Student: Which surface of the target does this binder cover? The target is a transposase from Enterobacteriaceae, possibly just one domain of it, and the binder is a 73-residue minibinder.
Target sequence: MSRKYLIRITELERLLSEQAEALRQKDQQLSLVEETEAFLRSALARAEEKIEEEEREIEHLRAQTEKMRRMLFGTRSEKLKREVEQAEAQLKQREQESDRYSGREDDPQVPRQLRQSRHRRPLPAHLRKRLARTVLIF
Starting binder sequence: MEELIRRVTRSTRELAELVWQRQVRLLRREYPGMPPSSPEFQDMAAEMREIITAAANAGIERITRRLRELDAQ

Predicted structure:
Amino acid sequence: MSRKYLIRITELERLLSEQAEALRQKDQQLSLVEETEAFLRSALARAEEKIEEEEREIEHLRAQTEKMRRMLFGTRSEKLKREVEQAEAQLKQREQESDRYSGREDDPQVPRQLRQSRHRRPLPAHLRKRLARTVLIF
Amino acid sequence: MEELIRRVTRSTRELAELVWQRQVRLLRREYPGMPPSSPEFQDMAAEMREIITAAANAGIERITRRLRELDAQ
């Protein structure tokens, strides 16, 4: 009688030990996933923060460039306007000599060989290097 | 186990998409006169996406293998 219970108790202790080990293994799996997700979430937050910072800097530079363009190119624009007016007058003179009246619309006839090209423009080396470094986070 | 693999796969692919979007913004900054609709720009953006996607998939494969090794212990 007591020997039968001793055998049963020993088997139950073995099964409990096996189940405890299985739980430890599942805890390791969950920890790896949670650590990976926390790392990825932190990388996302830093990437978004850097993008926002770069967008603000670009907007600032564009505003400075537009302000400088207005201050400097206003005077230059009047000079260019006079040059364009001269060129247009000369062009109108030549068109009135009747080569214009016999003209044709032949410019849409571009050969099709460009549409067959699968040629991709390769990434410049500096972009490839920067991208190779960036993807190391994976 | 399969739920954990799906979870980390989704998280990795979400990061990959943000990485690609960042690279496209940097590309526009370095080539401000190149329209984003141009074949030249699109070819560069597509090559960057291919590289990022390959790296993300390799990372997913490594994490998945590690998870399965833990499951086999």
């Amino acid at each position: 009688m007591s020997r039968k219970y001793l055998i049963r108790i020993t088997e139950l202790e073995r099964l409990l030990s096996e189940q405890a080990e299985a739980l430890r293994q599942k805890d390791q799996q969950l920890s790896l996933v949670e650590e990976t997700e926390a790392f990825l979430r932190s990388a996302l937050a830093r990437a978004e923060e850097k993008i926002e910072e770069e967008e603000r800097e670009i907007e600032h530079l564009r505003a400075q460039t537009e302000k400088m363009r207005r201050m400097l190119f206003g005077t230059r624009s009047e000079k260019l306007k006079r040059e364009v007016e001269q060129a247009e007058a000369q062009l109108k003179q030549r068109e009135q000599e009747s080569d214009r009246y016999s003209g044709r619309e032949d410019d849409p006839q571009v050969p099709r060989q460009l549409r067959q090209s699968r040629h991709r423009r390769p990434l410049p080396a500096h972009l490839r290097k920067r991208l190779a470094r960036t993807v190391l986070i994976f | 186990m399969e739920e954990l693999i799906r979870r980390v796969t989704r998280s990795t692919r979400e990061l990959a998409e943000l990485v690609w979007q960042r690279q496209v913004r940097l590309l526009r900054r370095e080539y401000p006169g190149m329209p984003p609709s141009s074949p030249e720009f699109q070819d560069m953006a597509a090559e960057m996406r291919e590289i990022i996607t390959a790296a993300a998939n390799a990372g997913i494969e490594r994490i998945t293998r590690r998870l399965r090794e833990l499951d086999a212990q």

Tutor: It covers one face of the target's long helix, roughly Gln25 to Leu61, together with a shorter helix from His126 to Ile137 and the loop leading into it. Leu32, Val33, Leu40, Leu44 and Ile51 offer apolar surface, with Leu131 and Phe138 adding more from the second segment. Charges surround it: Glu37, Glu54 and Glu55 on the long helix, Arg128 and Arg130 on the short one. The binder answers with two helices. All of this is modelled: both the structures and the effects on binding come from computation, and none has been measured.

Student: Take the starting design as the reference. Does the A16R, L26A, E47Y, A55G variant hold on to the target more tightly?

Tutor: Seemingly not; its predicted grip loosens, so the reference stays. In helix 1, Ala16 packs on Phe138 and Leu26 on Arg130. In helix 2, Ala55 touches Val135, while Glu47 packs on Leu123, hydrogen-bonds to its backbone and forms a salt bridge with Arg128. The model finds no dependable placement for the variant, so its new contacts can't be read. Tyr47 has no negative charge for Arg128, which may contribute, but the four mutations aren't separated.

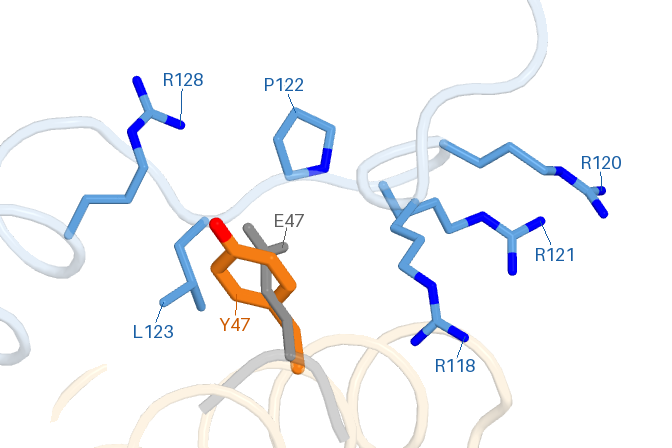
E47Y in close-up, with the old side chain gray, the new one orange and target residues including Leu123 and Arg128 blue. Only one of the repeated predictions is pictured each time, with dashes for its possible hydrogen bonds; the description keeps to bonds found in a majority of the models.

Student: A colleague thinks the L4V, R29N, D43Q, Q73H variant binds more poorly than the reference. Is that right?

Tutor: Yes, the prediction agrees with your colleague, and the reference is unchanged. Leu4 packs on Gln29 and Val33, and Arg29 pairs with Glu54 while lying against Ile58. Asp43 only grazes the loop around Arg120, and Gln73 bonds through its backbone to Gln25. Again the variant's own pose is uncertain. Asn29 is uncharged, so losing the pairing with Glu54 is a plausible cost, though not an isolated one.

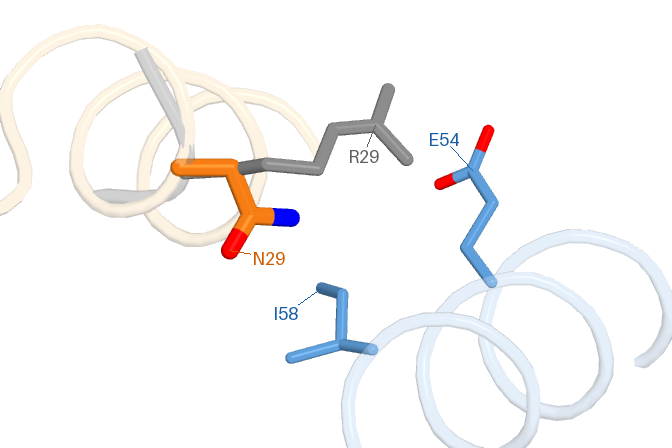
R29N beside the target's Glu54 and Ile58, with the variant laid onto the earlier design's pose.

Student: Does R7S with L18V strengthen or weaken the complex with the target?

Tutor: It weakens it, according to the prediction, and neither mutation is kept. Both sit in helix 1. Arg7 packs on Val33 and Glu37 and forms a salt bridge with Glu37; Leu18 packs on Leu44 and Glu48. No trustworthy pose shows what replaces these contacts. Serine is small and neutral, so it probably can't stand in for Arg7 opposite Glu37, but L18V may share the blame.

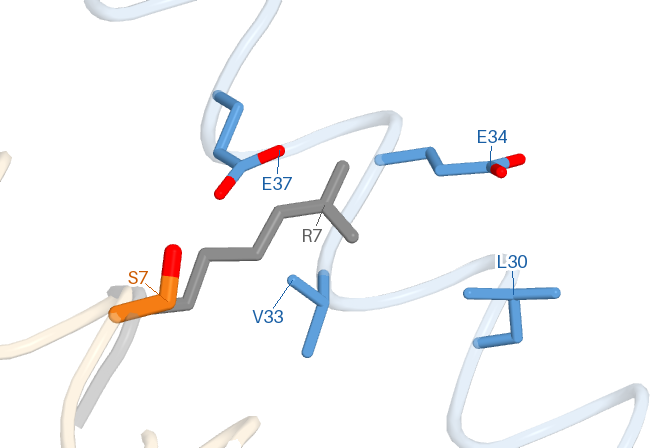
R7S near the target's Val33, Glu34 and Glu37, with the variant laid onto the earlier design's pose.

Student: Does the A16G, R25K, L67I, D71E variant hold on more tightly?

Tutor: Seemingly not; the predicted grip is weaker, and the reference stands. Ala16 touches Phe138, and Arg25 packs on Ile51 and pairs with Glu55. Near the end of helix 2, Leu67 packs on Gln29, Leu32 and Val33, and Asp71 hydrogen-bonds to Gln29. These are mild swaps: Lys25 keeps its positive charge and Glu71 its negative one. With no reliable pose for the variant, the contacts don't say which swap hurts.

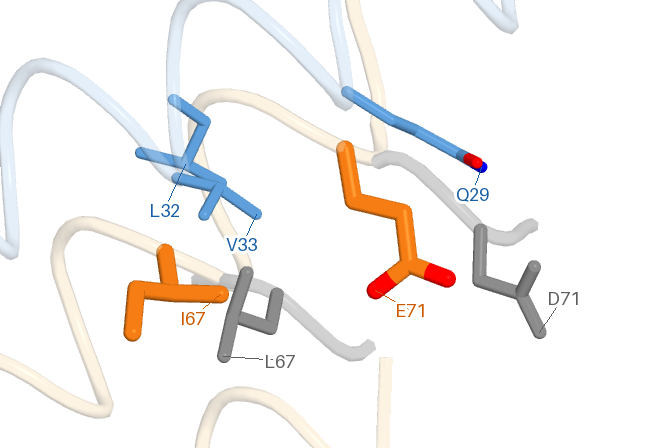
L67I and D71E near the target's Gln29, Leu32 and Val33.

Student: Is the R25L, L26E, A55G, L70I variant a poorer binder than the reference, as my colleague believes?

Tutor: No, it is predicted to bind more strongly, so all four mutations are carried forward. Arg25 had packed on Ile51 and paired with Glu55; Leu25 gives up that charge pair but packs on Ile51, Glu54, Glu55 and Ile58. Glu26 gains a salt bridge with Arg130, though it lies near the like-charged Glu54. Gly55 barely touches the target, and Ile70 adds Gln25 to Leu70's contacts with Gln28 and Gln29. The broader apolar packing at 25 may help, but the credit belongs to the group.

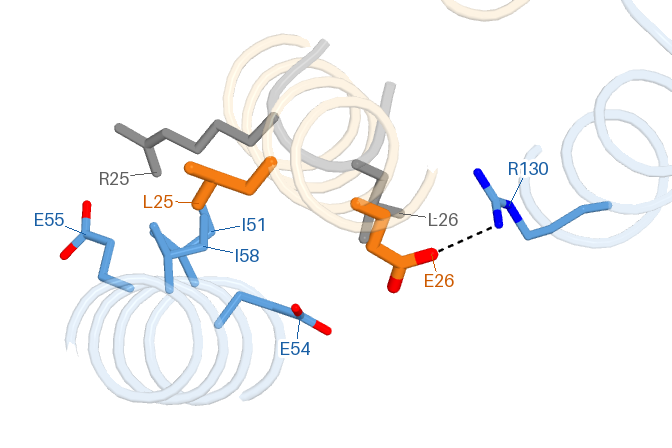
R25L and L26E among the target's Ile51, Glu54, Glu55, Ile58 and Arg130.

Student: On this new reference, does L18A strengthen or weaken the complex?

Tutor: It strengthens it, by prediction, and Ala18 joins the reference. That isn't obvious from position 18 itself: Leu18 packs on Leu44, Glu48 and Ile51, whereas Ala18 barely reaches Leu44, Ala47 and Ile51. Elsewhere in helix 1, Ser11 now packs on Leu40, and Val8 trades Thr36 for Val33. In helix 2, Ile52 gains Phe138. The smaller side chain may let the helices settle differently, but the contacts don't prove it.

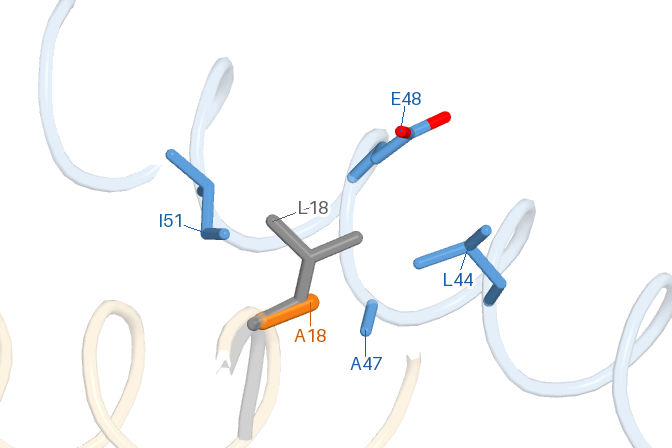
L18A beside the target's Leu44, Ala47, Glu48 and Ile51.

Student: Does the R28Q, Q73I variant hold on more tightly?

Tutor: Seemingly not; its predicted grip stays similar, and the reference is kept. Arg28, in helix 1, only brushes Ile58, and Gln28 does little more, grazing Ile58 and the target's Arg62. At the binder's tail, Ile73 loses the backbone hydrogen bond to Gln25 and just touches that residue. Both positions probably sit too far out to matter much.

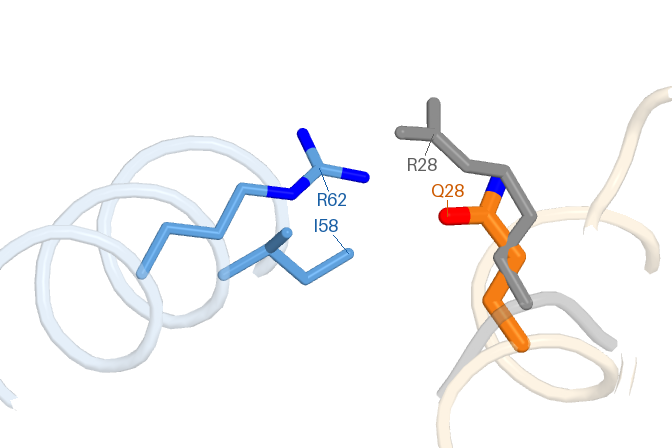
R28Q near the target's Ile58 and Arg62.

Student: My colleague expects L67M with D71H to bind more poorly than the reference. Your opinion?

Tutor: Your colleague is right, and the predicted loss is large; the reference stays. Leu67 packs on Gln29, Leu32 and Val33, and its backbone hydrogen-bonds to Gln29. Met67 keeps only Val33. His71 loses Asp71's hydrogen bond to Gln29, and neighboring Ile70 lets go of Gln25 and Gln28. The end of helix 2 seems to fit less closely, though the two mutations can't be told apart.

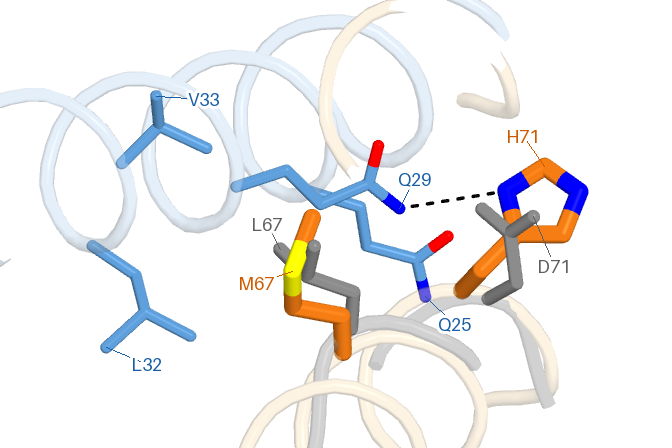
L67M and D71H near the target's Gln25, Gln29, Leu32 and Val33.

Student: Does the S11V, L15M, E30Q, L67M variant strengthen or weaken the complex?

Tutor: It weakens it badly in the prediction, so nothing is carried over. Val11 actually gains contacts, packing on Glu37, Leu40 and Arg41, and Met15 keeps Leu15's neighbors: Ala43, Leu44, Ile137 and Phe138. Met67 keeps the backbone bond to Gln29 but packs only on Val33. Gln30, being neutral, loses Glu30's salt bridge with Arg130. That loss may count, yet the four changes remain entangled.

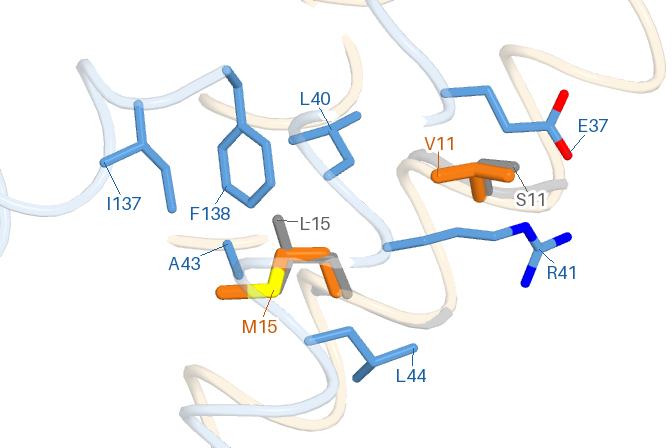
S11V and L15M among the target's Glu37, Leu40, Leu44, Ile137 and Phe138.

Student: What about L25D, R29Y, R66I, Q73S: does this variant grip the target more tightly?

Tutor: Seemingly not; its grip is predicted to be far looser, and the reference holds. Leu25 packs on Ile51, Glu54 and Glu55, Arg29 pairs with Glu54, Arg66 packs on Leu32, and the backbone of Gln73 bonds to Gln25. The variant has no clear pose of its own. Asp25 would bring negative charge to a patch that already holds Glu54 and Glu55, a likely penalty, but one of four possible causes.

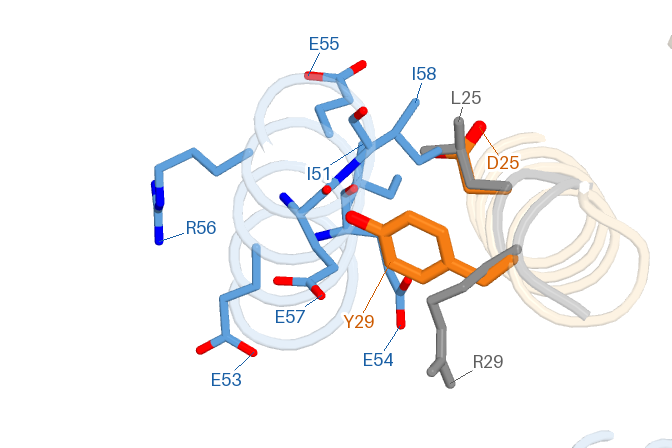
L25D and R29Y near the target's Ile51, Glu54, Glu55 and Ile58, with the variant laid onto the earlier design's pose.

Student: Is it true that the R7H, V8I, E40K, I63Q variant binds more poorly than the reference?

Tutor: Yes, far more poorly, by prediction, and the reference doesn't change. His7 still packs on Glu37 and hydrogen-bonds to it, but Arg7's salt bridge is gone. Ile8 keeps Val33 and adds Thr36. In helix 2, Gln63 only skims Thr36, where Ile63 packs, and Lys40 finds no lasting partner on the target. The lost salt bridge at 7 may contribute; the group hides its share.

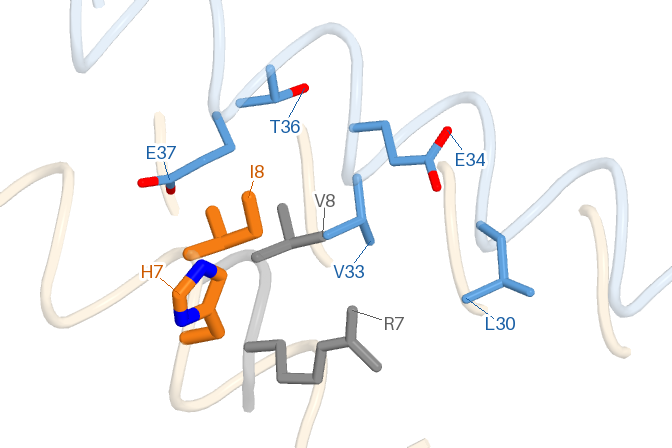
R7H and V8I beside the target's Val33, Glu34, Thr36 and Glu37.

Student: Does E26W with L67R strengthen or weaken the complex?

Tutor: It weakens it greatly in the prediction, and the reference is retained. Trp26 packs on Leu127 and Arg130 but has no charge to pair with Arg130. The whole binder shifts: Arg67 leaves Gln29, Leu32 and Val33, and instead packs on the target's Leu72 and Phe73 and bonds to the backbone of Leu72. A charged arginine probably suits Leu67's apolar site poorly, though E26W could also play a part in the shift.

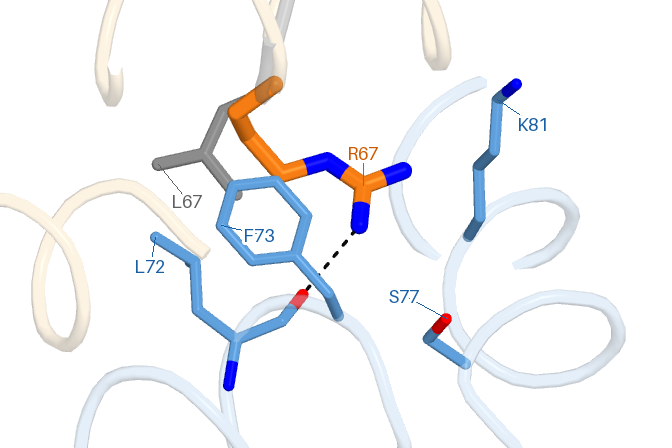
L67R near the target's Leu72, Phe73, Ser77 and Lys81, with the old binder laid onto the new pose.

Student: Now a single change, L25R. Does this variant hold on more tightly?

Tutor: Seemingly not; it is predicted to grip far less well, so Leu25 stays. This isolates the position. Arg25 forms a salt bridge with Glu55 and packs on Ile51, but no longer packs on Glu54. The likely reading is that one charge pair doesn't repay the lost leucine packing.

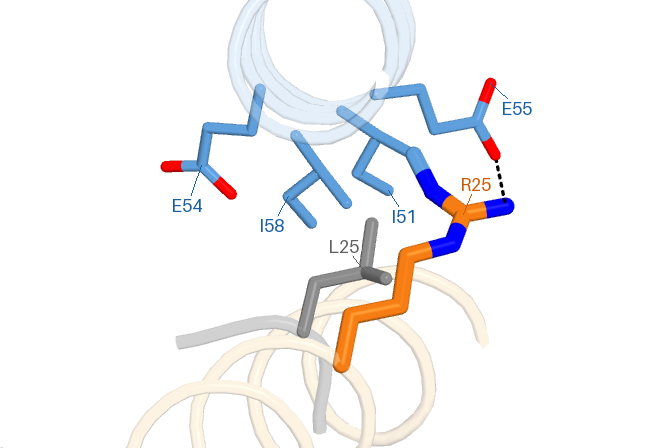
L25R among the target's Ile51, Glu54, Glu55 and Ile58.

Student: My colleague thinks the L15V, I51W, G55Y, G59T variant is a poorer binder than the reference. Do you agree?

Tutor: Yes, the prediction makes it much poorer, and the reference remains. Val15 keeps Phe138 and meets Leu40, but loses Ala43, Leu44 and Ile137. In helix 2, Trp51 still packs on Leu131, Tyr55 packs on Val135 and Phe138, and Thr59 packs on Phe138. So contacts appear as well as vanish. Valine's smaller side chain may leave the Leu15 site underfilled, but the three helix 2 mutations are equally open to suspicion.

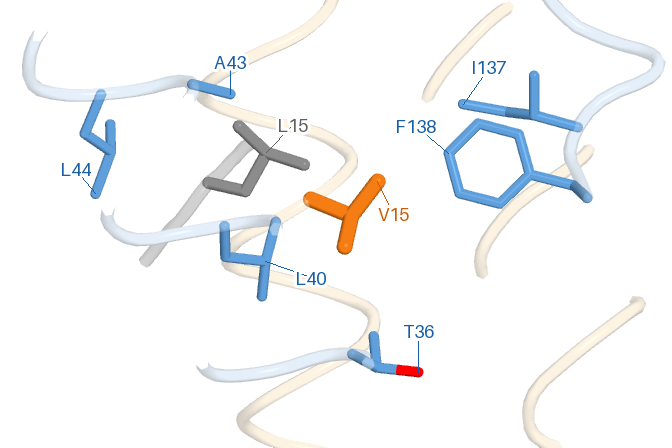
L15V near the target's Leu40, Ala43, Leu44, Ile137 and Phe138.

Student: Does R22G with G59F strengthen or weaken the complex?

Tutor: It strengthens it, by prediction, and both mutations enter the reference. Arg22, in helix 1, packs on Ile51 and Lys50 despite sharing Lys50's positive charge; Gly22 barely touches them, and Glu26 now forms a salt bridge with Lys50. In helix 2, Gly59 only grazes Phe138, whereas Phe59 packs on Thr36, Phe39, Leu40 and Phe138. That large aromatic surface probably helps, but R22G isn't ruled out as a contributor.

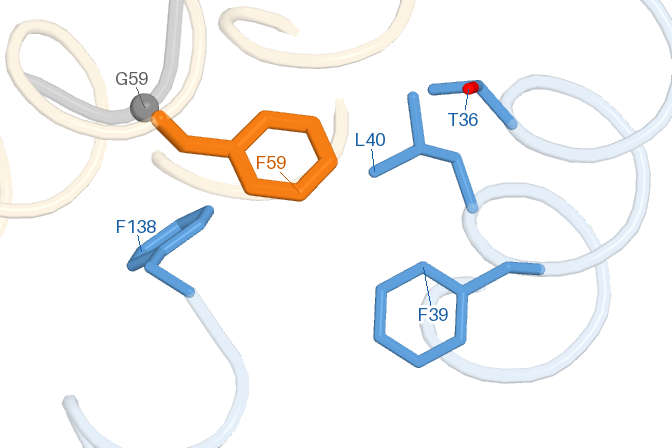
G59F among the target's Thr36, Phe39, Leu40 and Phe138.

Student: On that updated reference, does the E26L variant hold on more tightly?

Tutor: Seemingly not; its predicted grip is about the same, and Glu26 is kept. Glu26 forms salt bridges with Lys50 and Arg130 but sits close to the like-charged Glu54. Leu26 gives up all three charge effects and still packs on Glu54 and Arg130. The gains and losses may roughly cancel.

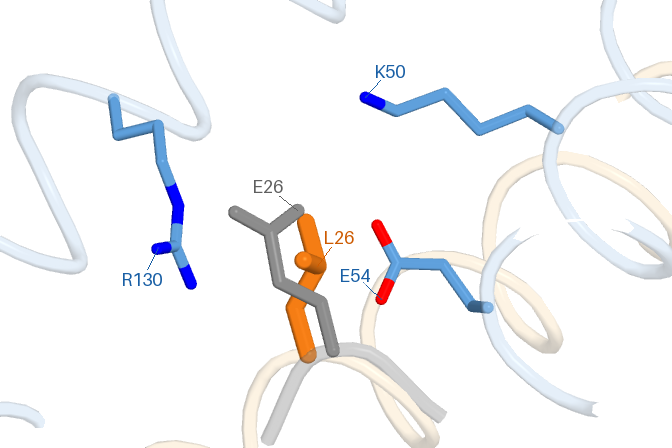
E26L near the target's Lys50, Glu54 and Arg130.

Student: And D43E: is that variant a poorer binder, as my colleague says?

Tutor: No, binding is predicted to be comparable, and Asp43 stays. Asp43, in helix 2, barely touches His119 and Arg120; Glu43 barely touches His119 and Arg121. The negative charge is kept and contact is slight either way, which fits the small effect.

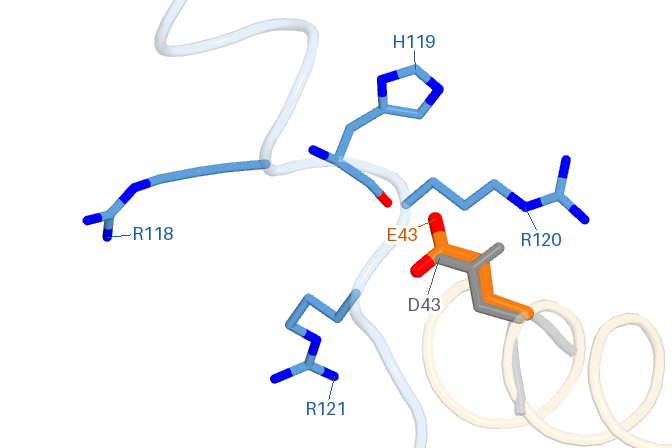
D43E near the target's Arg118, His119, Arg120 and Arg121.

Student: Which design is the overall best, then?

Tutor: The one with R22G and G59F added to L18A, R25L, L26E, A55G and L70I. It is predicted to bind far better than the starting design, though whether it binds in reality is unknown.
Best binder sequence: MEELIRRVTRSTRELAEAVWQGQVLELRREYPGMPPSSPEFQDMAAEMREIITAGANAFIERITRRLREIDAQ

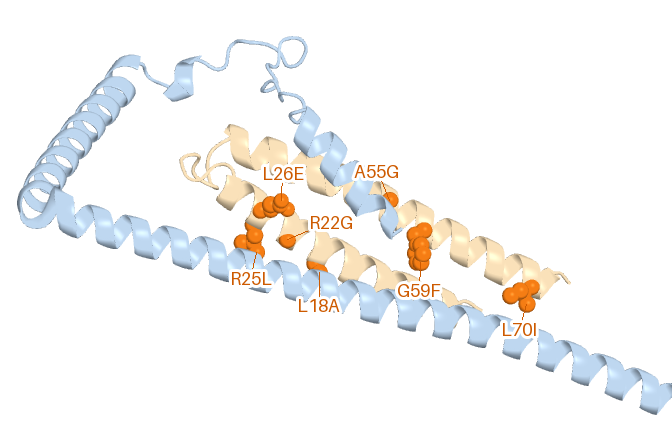
The whole complex, with the target pale blue, the binder pale orange and the side chains that differ from the start shown as orange spheres.

Student: So what does this target want from a binder?

Tutor: The predictions favor an apolar core with charges matched around it. Position 25 is the clearest case: leucine suits the surface around Ile51 and Ile58, and returning to arginine alone costs a great deal. Leucine also looks right at 15, against Leu44, Ile137 and Phe138, and at 67, against Leu32 and Val33. Every replacement tried at those two sites falls in a losing group, though never alone. Phenylalanine at 59 looks promising over Leu40 and Phe138, with the reservation that it arrives with R22G.

Around that core, the model favors keeping Arg7 opposite Glu37, Arg29 opposite Glu54, Glu30 opposite Arg130 and Glu47 opposite Arg128. Their replacements all appear in weaker variants, again mixed with other changes. Position 26 is more forgiving, since glutamate and leucine come out alike. At 18, small alanine beats leucine, a reminder that more contact isn't always better. Position 43 tolerates aspartate or glutamate, and 28 accepts glutamine, so the edges offer less to gain.

What to avoid is a polar or charged side chain where leucine packs, especially at 25; negative charge beside Glu54 and Glu55 with no positive partner in reach; and trust in a new contact before asking what it displaces.